# Minibinder side chains at the surface of an HsdR domain

The target was the type I restriction enzyme HsdR N-terminal domain-containing protein from Ornithobacterium rhinotracheale.

Target sequence: MLTPEEWVRQHVLQFLVRSLNYRPESIGTEIPVKINGLPQRADCIVYQKAQPFILCECKKPEVKITQKTMNQILRYNQEICAPWIYLTNGIQHIVAQWHDGEIQFQPFLPENSI

Starting minibinder: MINEIEKTLKEIFREFAVNKGNIPSEEEVKKAARELGKPRQVTEWVAQQADFLAKLPDEEFKRRIIEKVQQ

In silico complex, binder last:
Amino acid sequence: MLTPEEWVRQHVLQFLVRSLNYRPESIGTEIPVKINGLPQRADCIVYQKAQPFILCECKKPEVKITQKTMNQILRYNQEICAPWIYLTNGIQHIVAQWHDGEIQFQPFLPENSI
Amino acid sequence: MINEIEKTLKEIFREFAVNKGNIPSEEEVKKAARELGKPRQVTEWVAQQADFLAKLPDEEFKRRIIEKVQQ
């Protein structure tokens, strides 16, 4: 039933809702985006005030998170413009924030304050 | 990088690895993570991951994930 990647995605969704208090209605999955005119899909976007807030990318646990993996999600975010990025394979986790036009790695995701 | 979640997964799952296929409960993970002094987001992530894994019907996938975490 659940593929390895879907297991990671479901865990991320539960964590966002249950632990970080984001509303399920504010989370979109498999969101269509266009990258250089080609249709692609973002795994998960958390919205806040009707704007993209966290861009989440879920990989299966067998996929090691590398700089190449990070570069891919950064390219996706050029179109989405979420201030927060979350990349995970369920075991490794990278949280990054855009601040003053620069990427900054952070220890934790932001909790819902609204 | 968030090293603390990966480190915590390894510490806790190795401790429970004596019985292959025995995945710690959410409450056991929370207790273990708190005793290790882990922050709340780390504690909750690891506990939720154990709960998700315990509920999976696919025993081969469970074994693959447990094996990966213990490495």

Nothing was measured in a lab: all structures and outcomes here are computed predictions.

## The binder's N-terminus and the contacts around target S19

The first candidate combined E6->M, E44->T and Q48->I. Binder E6 had rested on target I91, E44 and Q48 had both hydrogen-bonded to target S19, and Q48 had also touched target F15 and R18. This variant was predicted to bind far worse, and no reliable pose emerged. Losing polar partners for S19 may have mattered, but the swaps could not be judged separately.

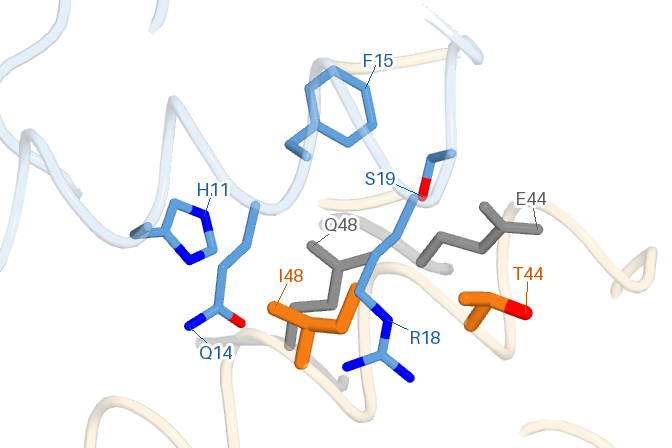
Q48->I and E44->T near target H11, Q14, F15, R18 and S19, with old side chains gray, new ones orange and target residues blue. Dashes in these pictures mark polar contacts in a single prediction; the text goes by what most predictions agree on, which may be fewer bonds.

Next came I2->L, in a binder loop where isoleucine had touched target P107. The variant's predicted affinity decreased. Leucine only grazed target H93, and binder M1, L9 and W45 each lost a contact. Moving the side chain's branch point apparently unsettled nearby packing in this background.

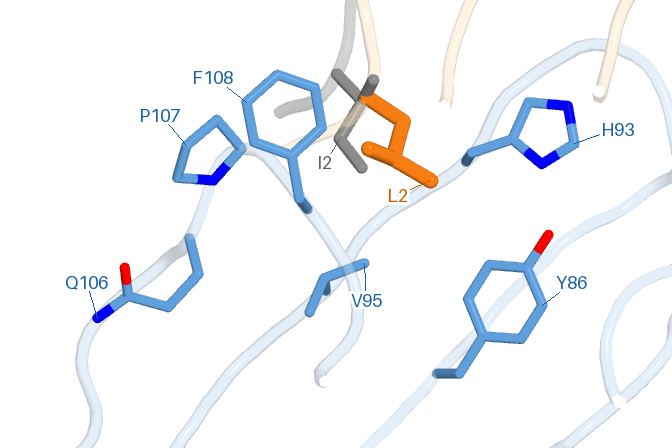
I2->L near target H93, V95, P107 and F108.

E6->D shortened the binder glutamate lying against target I91. The computed affinity declined, and the pose became uncertain. Aspartate kept the charge, so its shorter reach or weaker preference for helices may have been responsible.

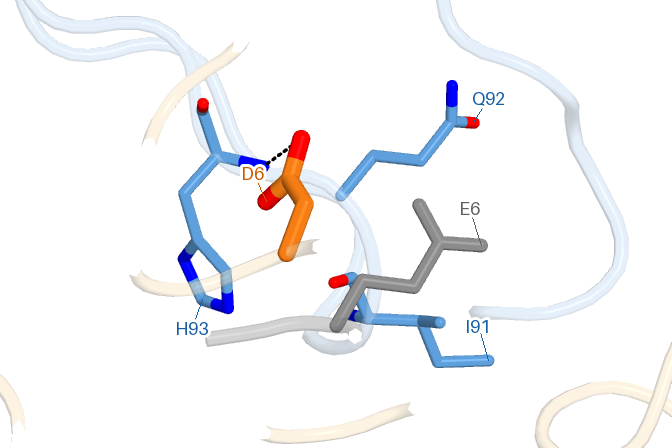
E6->D beside target I91, Q92 and H93.

R40->Y replaced a binder arginine that had formed a salt bridge with target E111 and a hydrogen bond to the target's S19 backbone. Predicted binding deteriorated sharply versus the baseline, still the starting design. No dependable pose was found, plausibly because a neutral, stiffer tyrosine could not serve both partners.

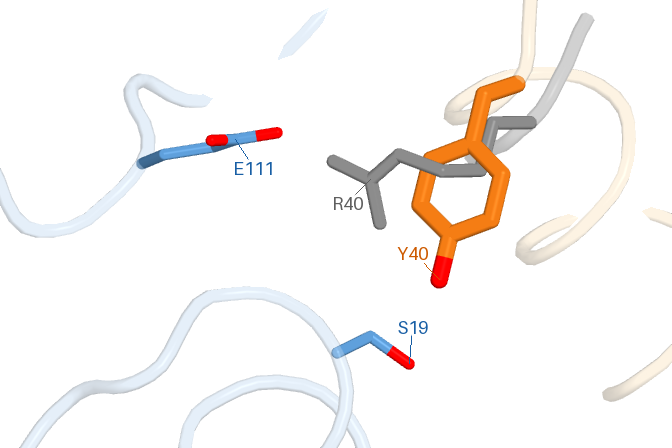
R40->Y with target S19 and E111.

Another candidate carried E26->Q, Q48->R and K68->R. Binder E26 had formed a salt bridge with target R18, Q48 had contacted target F15, R18 and S19, and K68 had leaned on target I91. The interface was predicted to bind worse. Q26 made no lasting contact, while R48 kept the old partners but brought positive charge close to R18. R68 added a hydrogen bond to the target's P61 backbone. Less favorable charge around R18 was a plausible cause, though no swap was isolated.

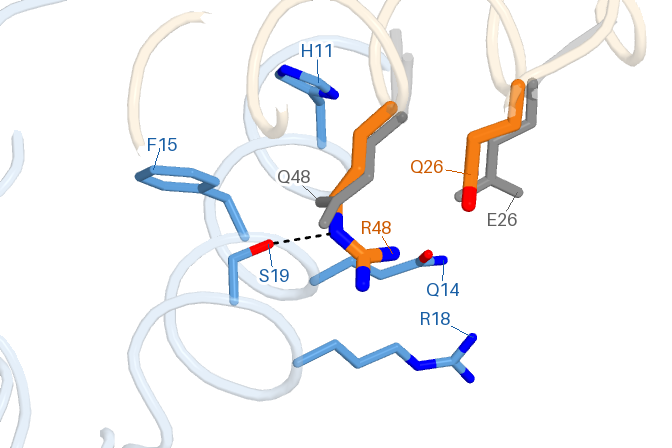
Q48->R and E26->Q near target Q14, F15, R18 and S19.

## The surface around target F15 and F108

Q41->L and W45->F came together. Binder Q41 had nestled against target F15, L20 and F108 while hydrogen-bonding to the target's L109 backbone. W45 had touched target H11, V12, F15, G90 and H93, with a side-chain hydrogen bond to H93. The variant's predicted affinity fell steeply, leaving no trustworthy pose. Neither new side chain could hydrogen-bond, which may have contributed.

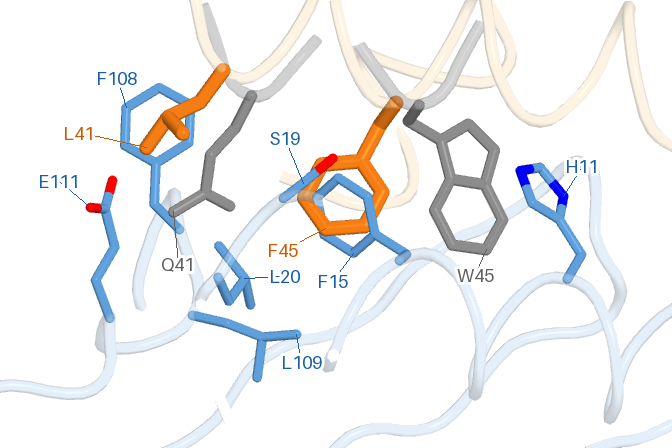
W45->F and Q41->L near target H11, F15, F108 and L109, with the variant laid onto the earlier design's pose.

Q48->S trimmed the binder glutamine that had reached target F15, R18 and S19. The computed affinity declined, and the binder could not be placed with confidence. Serine was polar too, but probably too short to span those partners.

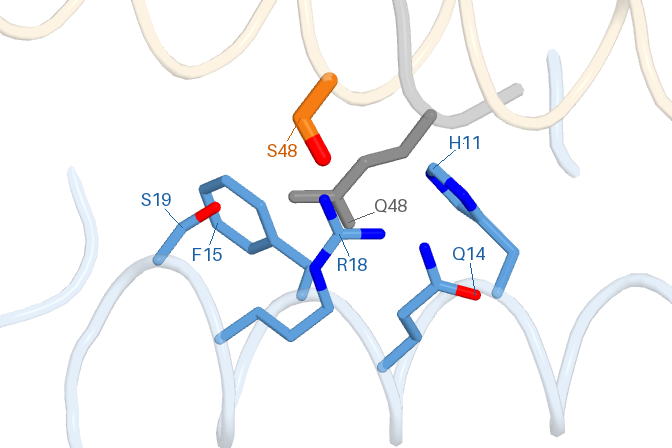
Q48->S facing target H11, Q14, F15, R18 and S19.

The next candidate joined E26->W, P39->E and W45->M. These swaps removed the binder's salt bridge partner for target R18, the proline resting on target F108, and the broad ring lying among target H11, F15 and H93. Predicted binding deteriorated greatly versus the baseline. With several contacts disturbed and no reliable pose, the loss could not be assigned to one swap.

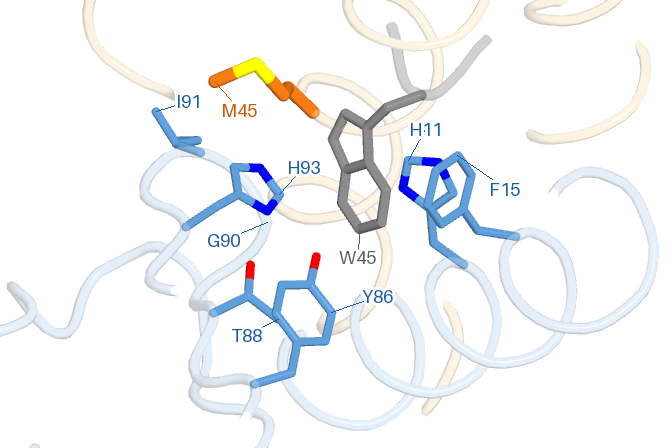
W45->M near target H11, F15, G90 and H93, with the variant laid onto the earlier design's pose.

## The patch around target W7

P39->V was paired with F61->A. Binder P39 had touched target F108, and F61 had covered target P4 and W7. This variant was predicted to bind much worse and had no convincing pose. Alanine may have left a gap beside W7, or valine may have reshaped the binder's loop.

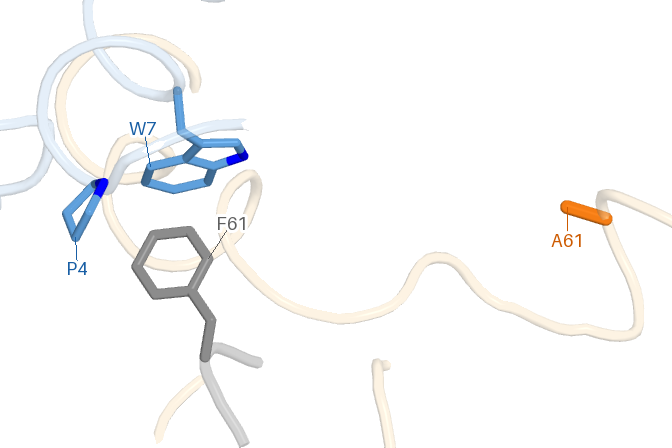
F61->A beside target P4 and W7, with the variant laid onto the earlier design's pose.

L53->V shortened another binder residue touching target W7. The variant's predicted affinity decreased. Valine still reached W7, but binder Q49 lost its packing there, and L9 and W45 slipped from target I91 and G90. A smaller side chain, branched close to the backbone, may have shifted how the helix sat.

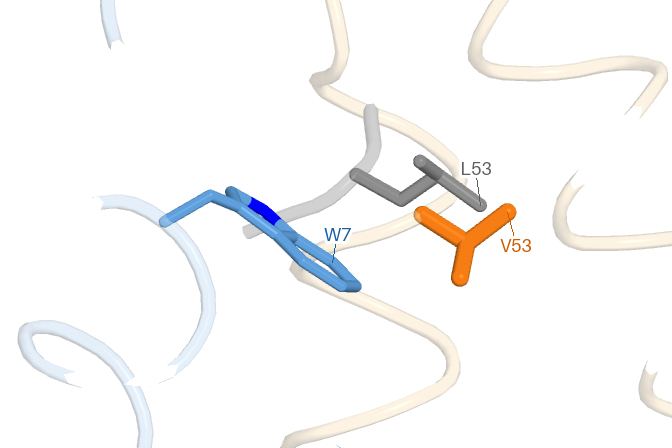
L53->V against target W7.

The following candidate combined I2->L, Q49->F and F52->D. Binder I2 had touched target P107. Q49 had lain against target W7 and H11 and hydrogen-bonded to the target's G90 backbone, while F52 had covered target W7, Q10, H11 and Q14. The computed affinity improved, and all three swaps entered the baseline.

F49 now packed against target W7, G90 and I91, D52 hydrogen-bonded to target H11, and L2 met target I94 and F105. An aromatic ring seemed well suited to the largely nonpolar surface between W7 and I91. Still, no swap could take sole credit, and I2->L had fared worse by itself.

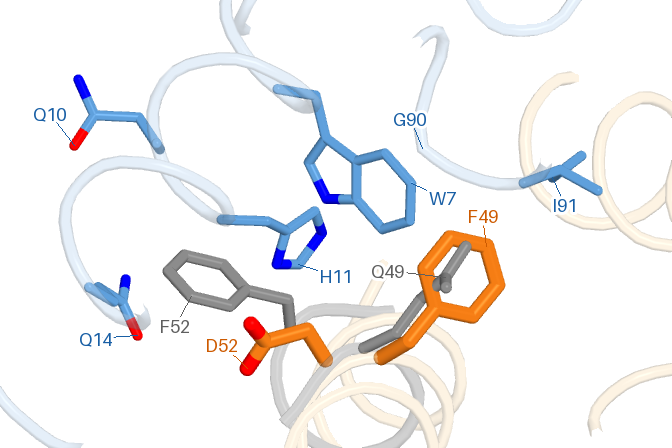
Q49->F and F52->D near target W7, H11, Q14, G90 and I91.

A17->K and L56->S changed two binder loops. A17 had made no persistent target contact, whereas L56 had touched target W7. Predicted binding improved over the baseline, and both swaps were carried forward. Neither new residue held a target contact, although binder L2 shifted onto target V95 and L109 and formed a backbone hydrogen bond with target P107. The contacts did not explain how these distant swaps helped.

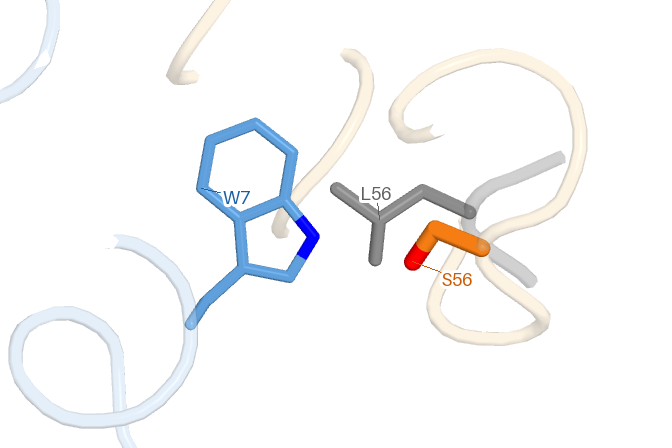
L56->S near target W7.

I65->F enlarged a binder residue that rested on target P61 in the new baseline. The interface was predicted to bind far worse. The ring reached target W7 and I91 as well as P61, but binder L2 and E6 lost backbone hydrogen bonds to target P107 and I91. The extra bulk may have pushed the binder out of position despite adding local contacts.

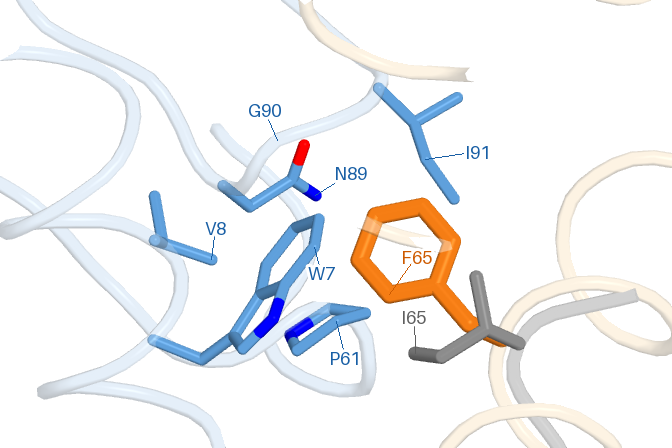
I65->F among target W7, P61, G90 and I91.

## The target's strands and adjoining helix

L2->M and F49->M were tested together. Binder L2 had contacted target V95, P107, F108 and L109, and F49 had packed against target W7 and I91. The variant's predicted affinity decreased. M2 touched only target F105, while M49 kept W7 but traded I91 for target H11. Flexible methionine may have fitted less snugly at either site.

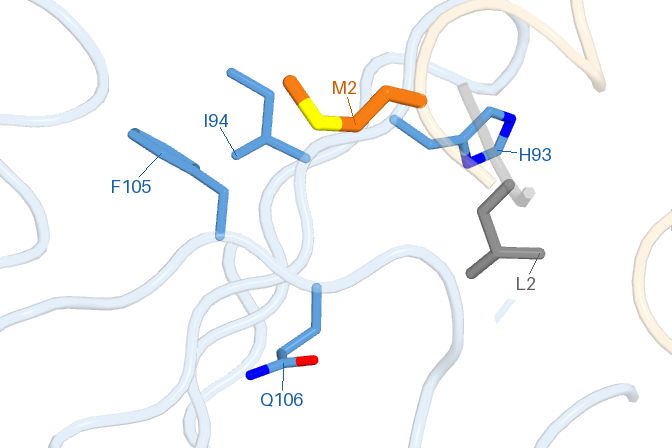
L2->M near target H93, I94, F105 and Q106, with the old binder laid onto the new pose.

D52->F returned the binder's original residue to a position where aspartate had been hydrogen-bonding to target H11 and Q14. The computed affinity improved, making this candidate the baseline. F52 covered target W7, Q10 and H11, and binder L2 moved to target H93. Broad packing apparently suited this spot better than charged hydrogen bonds, suggesting that aspartate had merely accompanied the earlier gain.

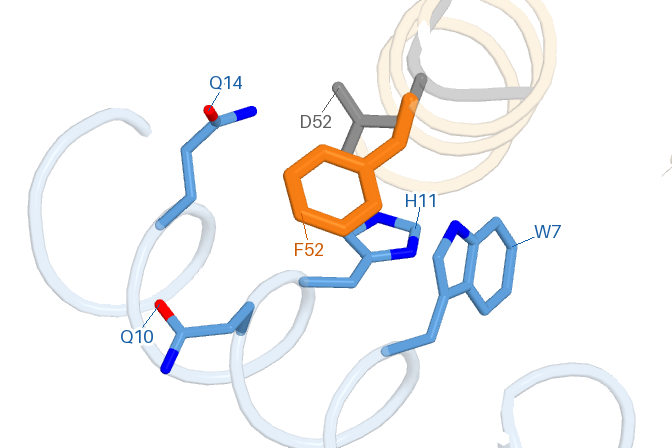
D52->F against target W7, Q10, H11 and Q14.

Q41->L was then tried alone, replacing the binder glutamine that touched target F15, L20 and F108 and hydrogen-bonded to the target's L109 backbone. Predicted binding deteriorated sharply versus the baseline. Leucine kept the nonpolar contacts but lost that hydrogen bond, and binder R40 lost its own to target S19. Even in such oily surroundings, the target's backbone seemed to need a polar partner.

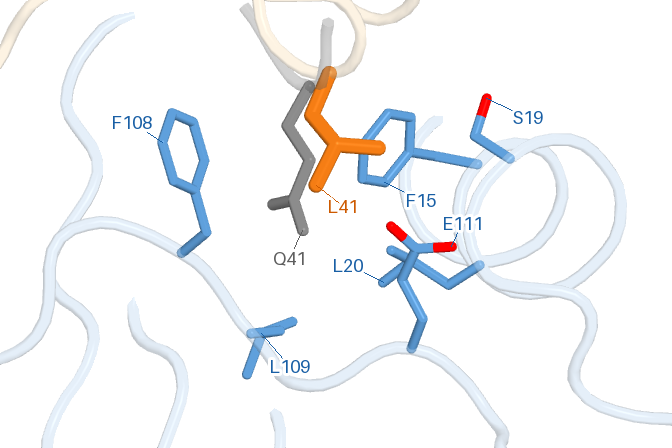
Q41->L among target F15, L20, F108 and L109.

## The interface as a whole

The best design carried I2->L, A17->K, Q49->F and L56->S. It was predicted to bind far better than the start, with a confidently modelled interface.

Final minibinder: MLNEIEKTLKEIFREFKVNKGNIPSEEEVKKAARELGKPRQVTEWVAQFADFLAKSPDEEFKRRIIEKVQQ

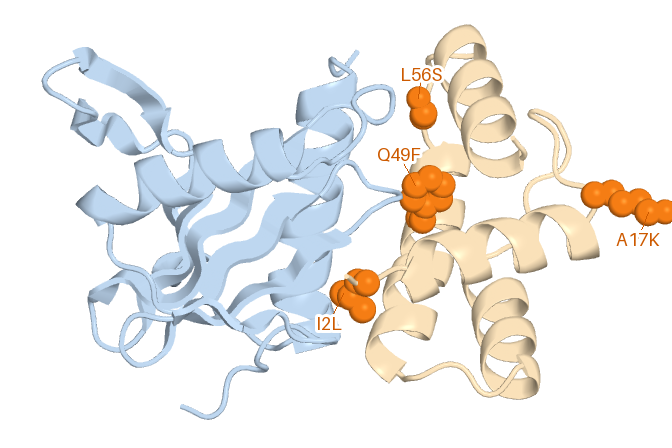
The final complex, with the target pale blue, the binder pale orange and side chains differing from the start as orange spheres.

The predictions favored surrounding target W7 with nonpolar binder side chains: phenylalanine at 49, 52 and 61, and leucine at 53. Single swaps supported F52 and L53, whereas the evidence for F49 and F61, and for W45 between target H11 and H93, came from combined changes.

They also favored long polar binder residues: Q41 for the target's L109 backbone, R40 for target E111 and S19, Q48 for target S19, and glutamate over aspartate at binder position 6. Less directly, they supported keeping E26 opposite target R18. The changes they disfavored were removing these polar groups, shortening side chains that already reached their partners, and crowding binder position 65 with an aromatic ring.